# Mutational analysis of a minibinder against Gin

The target was the inhibitor of sigma-G Gin, from Clostridia.

Target sequence: MSTKPKIKYDAICPACGSLHACKDWAYIGGKGRIRAIYCHDCDSVTTLDELKERYKKSKIRSYIEIAAYQMLEDMLTVEEFRRIIRTNKKAI

Starting binder sequence: SLKALLSNPKQSTRDVRAIIRAHFRFLIRLLRGLGPDPENRADMRSLDMFEGAHNDVVDFKERNPGASKADIERKKREARRRLLQ

Every structure and effect reported here came from computational prediction, and none was measured.

## Mutant 1

The variant with L to D at position 34, R to S at 45, A to M at 79 and L to Q at 84 was a weaker predicted binder than the starting design, which remained the reference. Binder L34 had packed against target K52, L84 against target E80 and I84, and R45 had hydrogen-bonded to target N88. Losing these contacts may have mattered, but the mutant could not be placed reliably on the target.

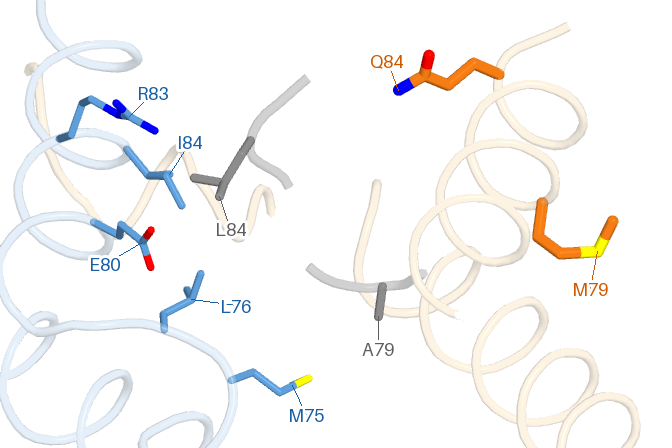
L to Q at 84 and A to M at 79 overlaid on the reference pose near target M75, E80 and I84, with old side chains gray, new ones orange and target residues blue. Here and below, any dashes link polar atoms that lie close in one sampled model; some don't hold up in repeat predictions, and the text doesn't count them.

## Mutant 2

With H to K at position 23, S to V at 46, F to I at 50 and V to I at 57, the modelled complex weakened. Binder F50 had sat among target A68, L72, F81, I84 and I85. Isoleucine may fill this hydrophobic patch less fully than an aromatic ring, although the mutant gave no dependable pose and no mutation was isolated.

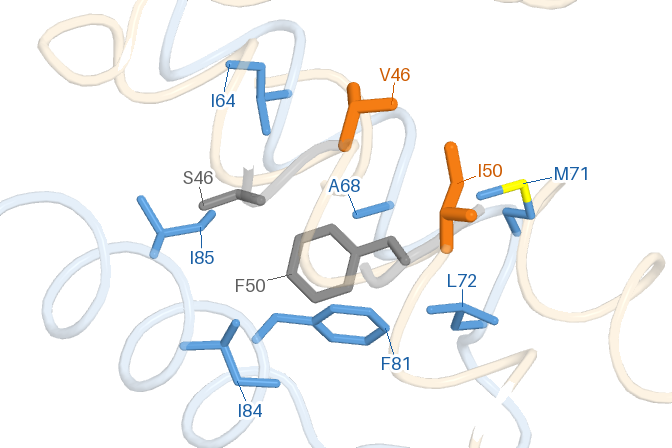
F to I at 50 and S to V at 46 on the reference pose, near target L72, F81, I84 and I85.

## Mutant 3

Introducing L to D at position 34, R to Y at 45, A to M at 53 and K to M at 76 decreased predicted affinity. As in mutant 1, the binder lost the side chains that had met target K52 and N88, suggesting a shared cause. Binder K76 had also rested against target M75. The new contacts were uncertain.

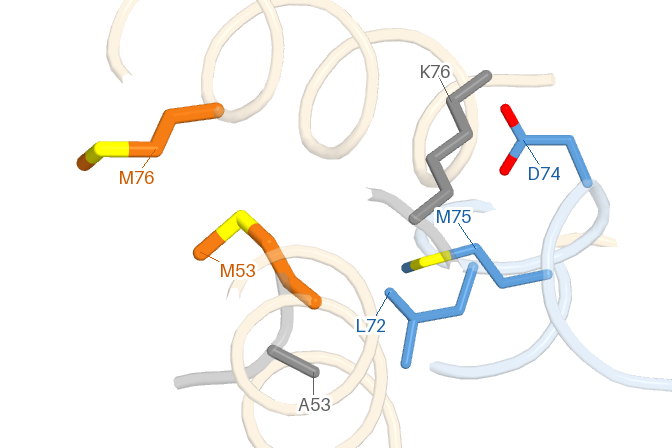
K to M at 76 and A to M at 53 on the reference pose, near target L72, D74 and M75.

## Mutant 4

The variant with I to F at position 20, F to A at 24, R to E at 41 and L to F at 84 was dropped for poorer predicted binding. Binder F24 had packed against target A68 and M71, a nonpolar surface that alanine would probably cover poorly. Without a reliable pose, this could not be separated from possible crowding by the new phenylalanines.

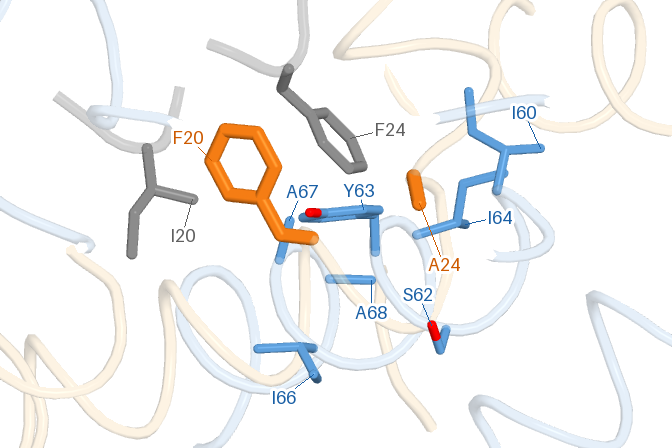
I to F at 20 and F to A at 24 on the reference pose, near target Y63, I64, A67 and A68.

## Mutant 5

The variant with H to M at position 23, S to V at 46 and F to I at 50 was predicted to bind more weakly than the reference, and its placement was unresolved. Binder H23 had contacted target A11 and I12. Because neutral methionine here and charged lysine in mutant 2 both accompanied losses, the shared mutations at 46 and 50 were plausible causes, as was removal of the histidine itself.

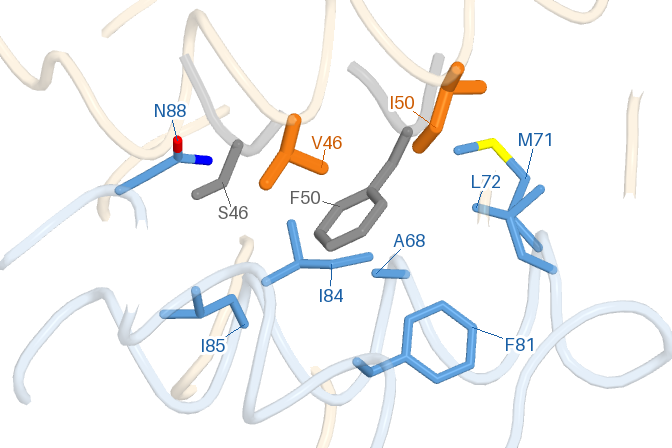
F to I at 50 and S to V at 46 on the reference pose, near target F81, I84, I85 and N88.

## Mutant 6

Owing to M to T at position 49, A to L at 79, R to K at 80 and L to Y at 84, the predicted complex weakened. Binder R80 had formed a salt bridge with target E80, hydrogen-bonded to the target M75 backbone and packed against target L76. Lysine keeps the charge but lacks the broad guanidinium group, so it may not serve all these roles. No trustworthy pose was available to check this.

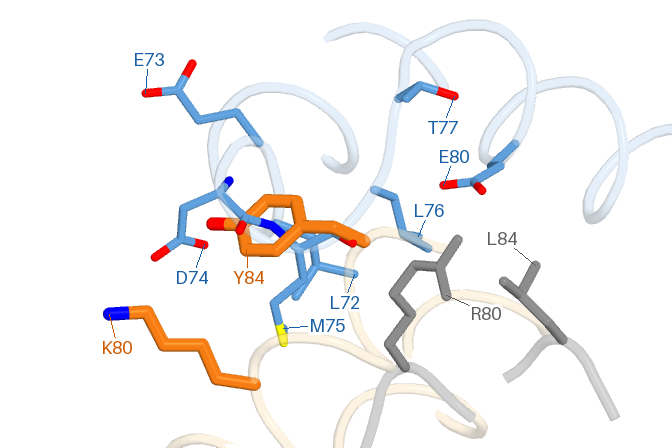
R to K at 80 and L to Y at 84 on the reference pose, near target M75, L76 and E80.

## Mutant 7

Introducing L to H at position 5, L to K at 27, L to R at 47 and L to Y at 84 lowered computed affinity and left the pose uncertain. These leucines had met target L19, Y55, I64 and the E80/I84 pair, respectively. Placing charges against nonpolar surfaces costs hydration, which may have penalized the mutations at 27 and 47.

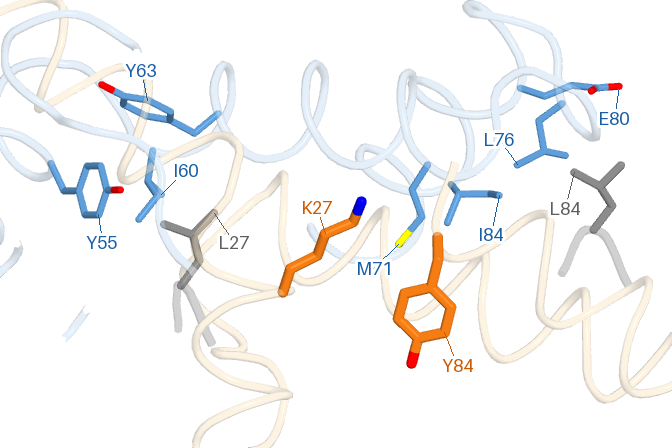
L to K at 27 and L to Y at 84 on the reference pose, near target Y55, Y63, E80 and I84.

## Mutant 8

The variant with L to M at position 2, I to P at 19, L to A at 30 and R to L at 45 was set aside, with weaker predicted binding and no clear placement. Binder I19 had contacted target Y9 and L19, and binder L30 target L51, K52 and Y55. Proline may have distorted the binder's second helix, while alanine offered less packing surface.

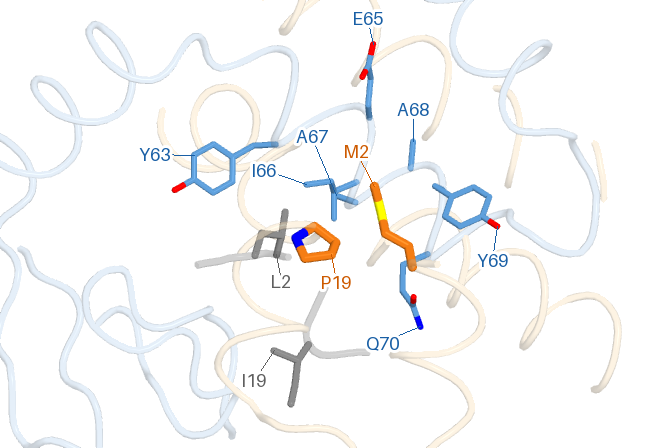
L to M at 2 and I to P at 19 on the reference pose, near target Y63, I66, A67 and Q70.

## Mutant 9

The variant with K to S at position 3, V to A at 16 and S to V at 46 was a weaker predicted binder than the reference. Binder V16 had touched target L19, and binder S46 had hydrogen-bonded to target N88. Valine lacks the necessary hydroxyl, a possible liability shared with mutants 2 and 5, though the new contacts could not be established.

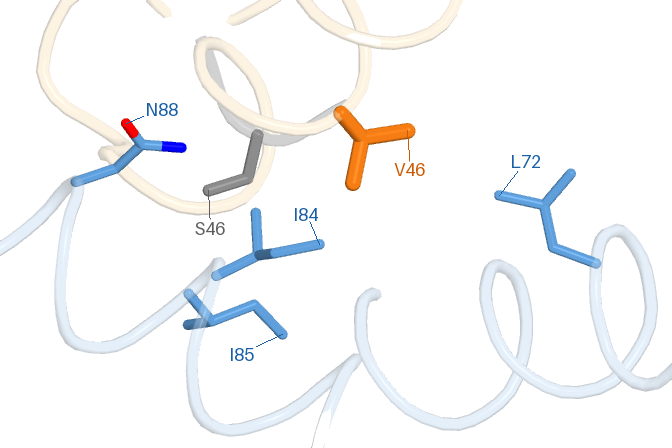
S to V at 46 on the reference pose, near target I84, I85 and N88.

## Mutant 10

With L to I at position 6, R to D at 29, E to D at 39 and A to V at 42, the modelled complex weakened. Binder R29 had lain near target R35, so reversing its charge might have relieved repulsion. Binder A42 had packed against target N88 and K89, and valine is bulkier and less suited to a helix. With no reliable pose, the cause remained unclear.

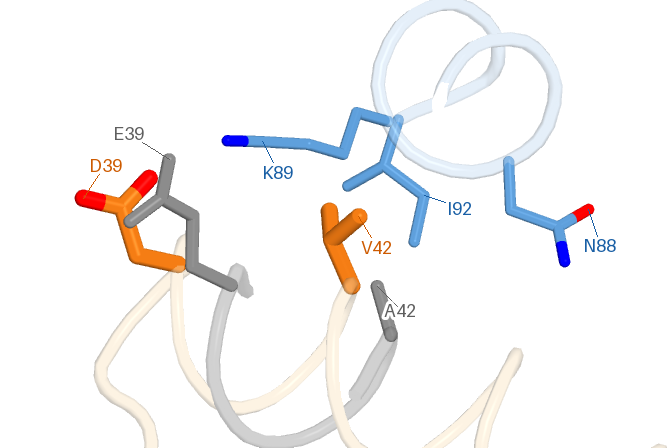
A to V at 42 and E to D at 39, near target N88, K89 and I92.

## Mutant 11

Introducing Q to L at position 11, F to Q at 26, H to W at 54 and L to H at 84 reduced predicted affinity. Binder F26 had packed among target K23, I37, L48 and L51, largely nonpolar surroundings that glutamine would probably suit poorly. Tryptophan may also have crowded target M71, the partner of binder H54. The mutant's pose was too uncertain to confirm either idea.

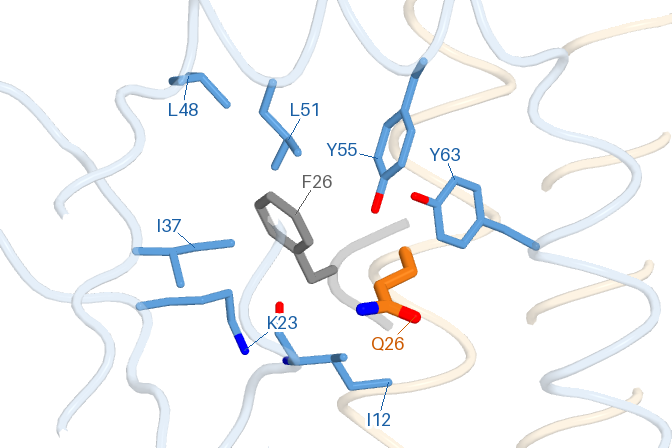
F to Q at 26 on the reference pose, near target K23, I37, L48 and L51.

## Mutant 12

The variant with I to W at position 20, S to N at 46 and R to I at 80 was discarded for weaker computed binding, without a dependable pose. Isoleucine cannot reproduce the salt bridge from binder R80 to target E80, and asparagine may not match serine's hydrogen-bond geometry at target N88. The starting design was still the reference.

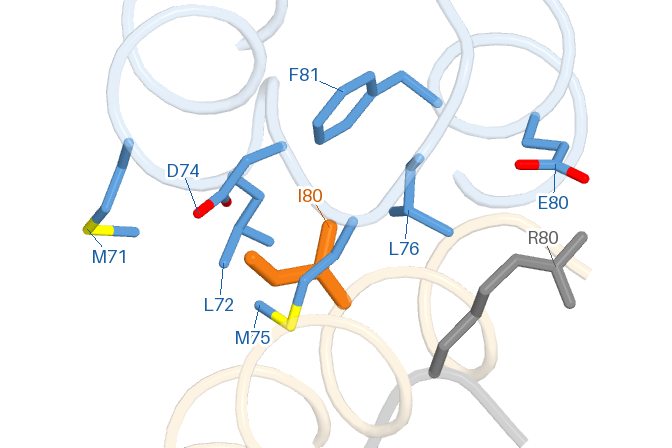
R to I at 80 on the reference pose, near target M75, L76 and E80.

## Mutant 13

The variant with Q to N at position 11, H to R at 23, K to V at 61 and E to D at 73 was a far stronger predicted binder and became the reference, carrying all four mutations forward. Whereas binder H23 had contacted target A11 and I12, R23 packed against target I12, G17 and M71 and hydrogen-bonded to the G17 backbone. Binder N11 gave up the contact Q11 had made with target L19, and positions 61 and 73 made no steady target contact before or after.

The pose also shifted. Binder K3 gained a backbone hydrogen bond with target D74, and binder L27 reached target A67 and A68, while binder V16 and I19 left target L19. Arginine's reach may have favored this arrangement, but its contribution was not isolated.

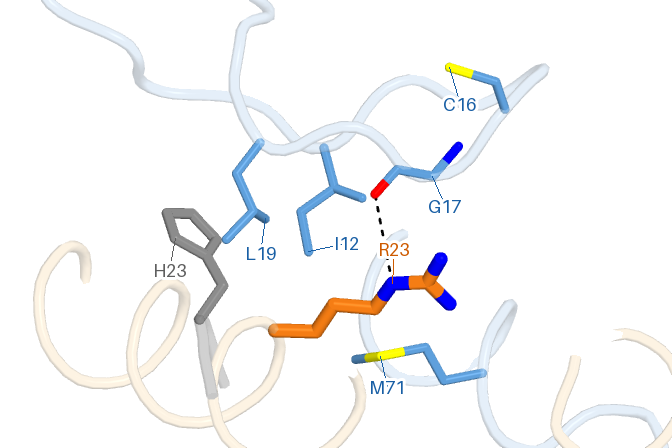
H to R at 23 near target I12, G17 and M71, with the earlier binder overlaid on the mutant's pose.

## Mutant 14

Owing to K to H at position 3, A to M at 22 and L to V at 83, the predicted complex weakened greatly and had no reliable pose. Binder L83 had packed against target L76 and I84, which the shorter valine may not span. Binder K3 had bonded to target D74 through a backbone interaction, and binder A22 had only grazed target L19, leaving those mutations harder to interpret.

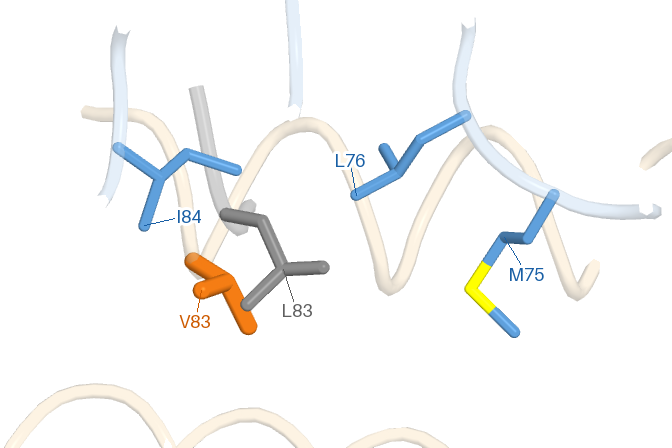
L to V at 83 on the reference pose, near target M75, L76 and I84.

## Mutant 15

Introducing F to R at position 24, R to S at 45, S to N at 46 and H to W at 54 sharply decreased predicted affinity. Binder F24 had packed against target M71, and binder H54 had bonded to that residue's backbone and touched target L72. Added charge and bulk may have disrupted this patch, while the mutations at 45 and 46 altered partners of target N88. The new geometry was unresolved.

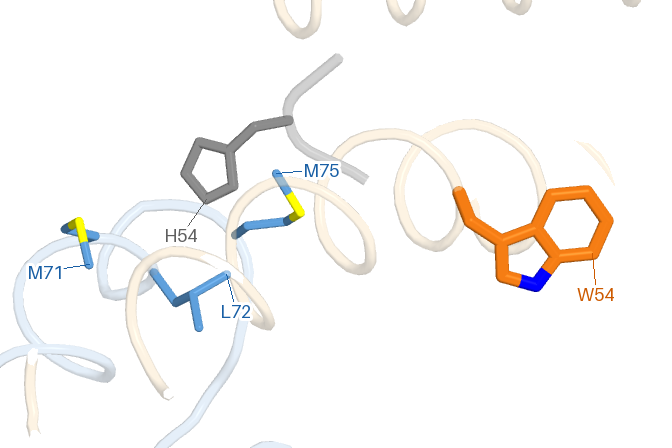
H to W at 54 on the reference pose, near target M71, L72 and M75.

## Mutant 16

The variant with I to R at position 28, D to Y at 43 and H to L at 54 was kept for better predicted binding, and all three mutations entered the reference. Binder D43 had formed a salt bridge with target K89 but lay near the like-charged target E65. Y43 instead hydrogen-bonded to E65 and packed against target R61, E65, I85 and K89, plausibly exchanging repulsion for broader contact.

Binder L54 lost the histidine's hydrogen bond but packed against nonpolar target M71 and L72, while binder R28 made no steady contact. Elsewhere, binder S1 and L2 gained backbone-to-backbone hydrogen bonds with target Q70 and M71. The gain could not be assigned to one mutation.

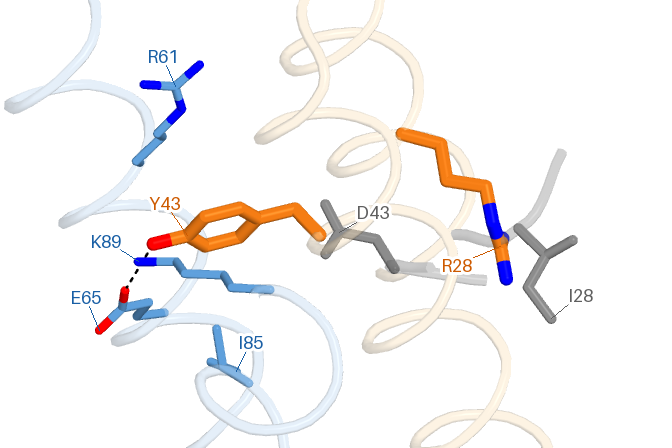
D to Y at 43 and I to R at 28, with target R61, E65, I85 and K89.

## Mutant 17

The variant with L to Y at position 30, Y to G at 43 and L to I at 54 was a far weaker predicted binder than the reference. Binder Y30 still met target Y63 and I64, and binder I54 still met target M71 and L72. G43, however, lost all the tyrosine's contacts and may have destabilized the third helix, making it the likeliest cause. The backbone hydrogen bonds of binder S1 and L2 also disappeared, and contacts gained with target G17 and D10 evidently did not compensate.

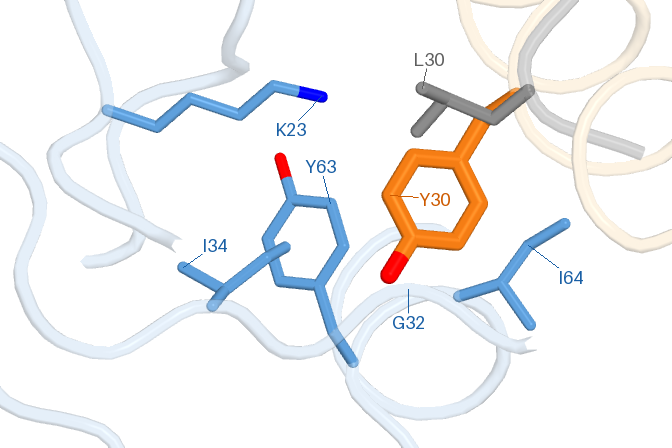
L to Y at 30 near target Y63 and I64, with the earlier binder overlaid on the mutant's pose.

## Mutant 18

With I to L at position 20, L to R at 27, E to F at 39 and M to F at 49, the modelled complex weakened greatly. Binder L27 had occupied a nonpolar surface formed by target I64, A67 and A68, probably a poor site for arginine. Binder E39 had formed salt bridges with target R61 and K89, which phenylalanine cannot do. Either change could have contributed, but the mutant could not be positioned with confidence.

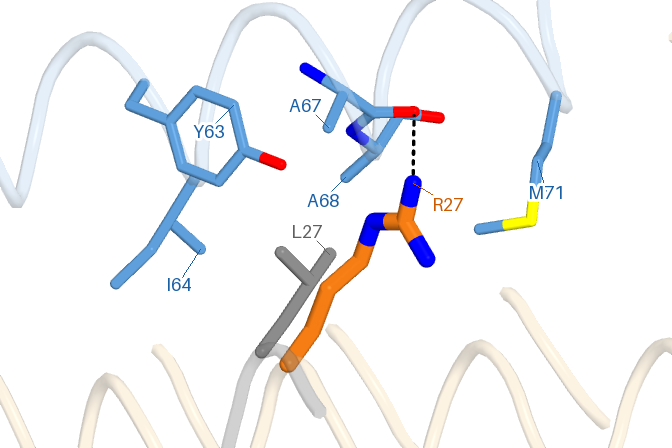
L to R at 27, near target I64, A67 and A68.

## Mutant 19

Introducing L to G at position 27, D to N at 37, A to M at 42 and R to K at 80 decreased predicted affinity. Binder G27 lost the packing against target I64, A67 and A68, and neutral N37 lost the salt bridges with target K57 and R61. The pose shifted, separating binder F26 and L30 from target Y63. Because binder M42 kept its partners and K80 kept the salt bridge with target E80, positions 27 and 37 seemed the likelier sources of the loss.

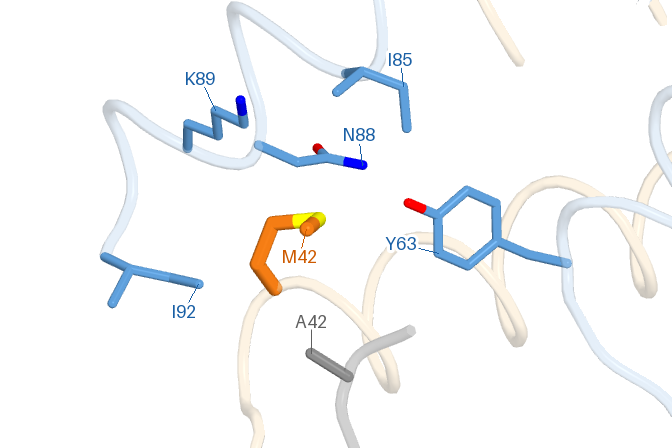
A to M at 42 near target N88, K89 and I92, with the earlier binder overlaid on the mutant's pose.

## Final design and target preferences

Mutant 16, which included the mutations of mutant 13, was the best design overall and was predicted to bind far better than the starting design, with a confidently modelled interface.

Final binder sequence: SLKALLSNPKNSTRDVRAIIRARFRFLRRLLRGLGPDPENRAYMRSLDMFEGALNDVVDFVERNPGASKADIDRKKREARRRLLQ

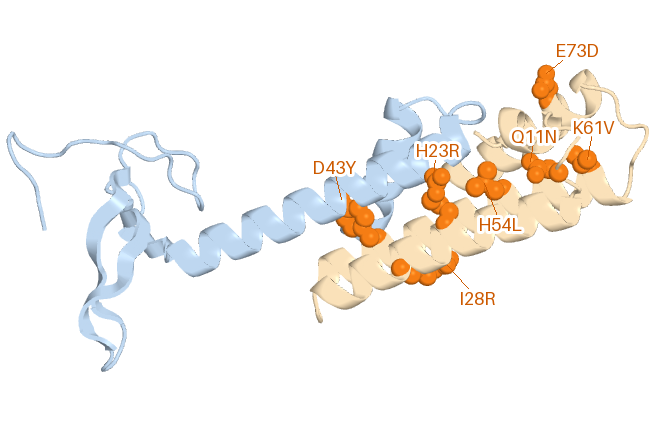
The whole final complex, with the target pale blue, the binder pale orange and side chains that differ from the start as orange spheres.

The predictions favored a binder that covered the target's mostly helical surface from K57 to I92 with a hydrophobic center and a polar rim. Since mutations always came in groups, the preferences at single positions remain inferences. In the center, they favored aromatic binder F24 against target A68 and M71, F26 against target Y63, and F50 among target L72, F81, I84 and I85. Binder leucines completed the packing: 27, 30 and 47 around target I64, 54 on target M71 and L72, and 83 and 84 by target I84.

At the rim, the predictions favored acidic binder D37 and E39 facing target K57, R61 and K89, tyrosine at 43 bonding to target E65, serine at 46 bonding to target N88, and arginine at 80 pairing with target E80. Arginine was also favored at 23, where it finally packed against target M71 and bonded to the backbone of target A67. The changes to avoid were those that accompanied weaker predicted binding: charged or very small residues at 24 and 27, isoleucine at 50, tryptophan at 54, valine or asparagine at 46, removal of the rim's complementary charges, and glycine or proline within the contacting helices.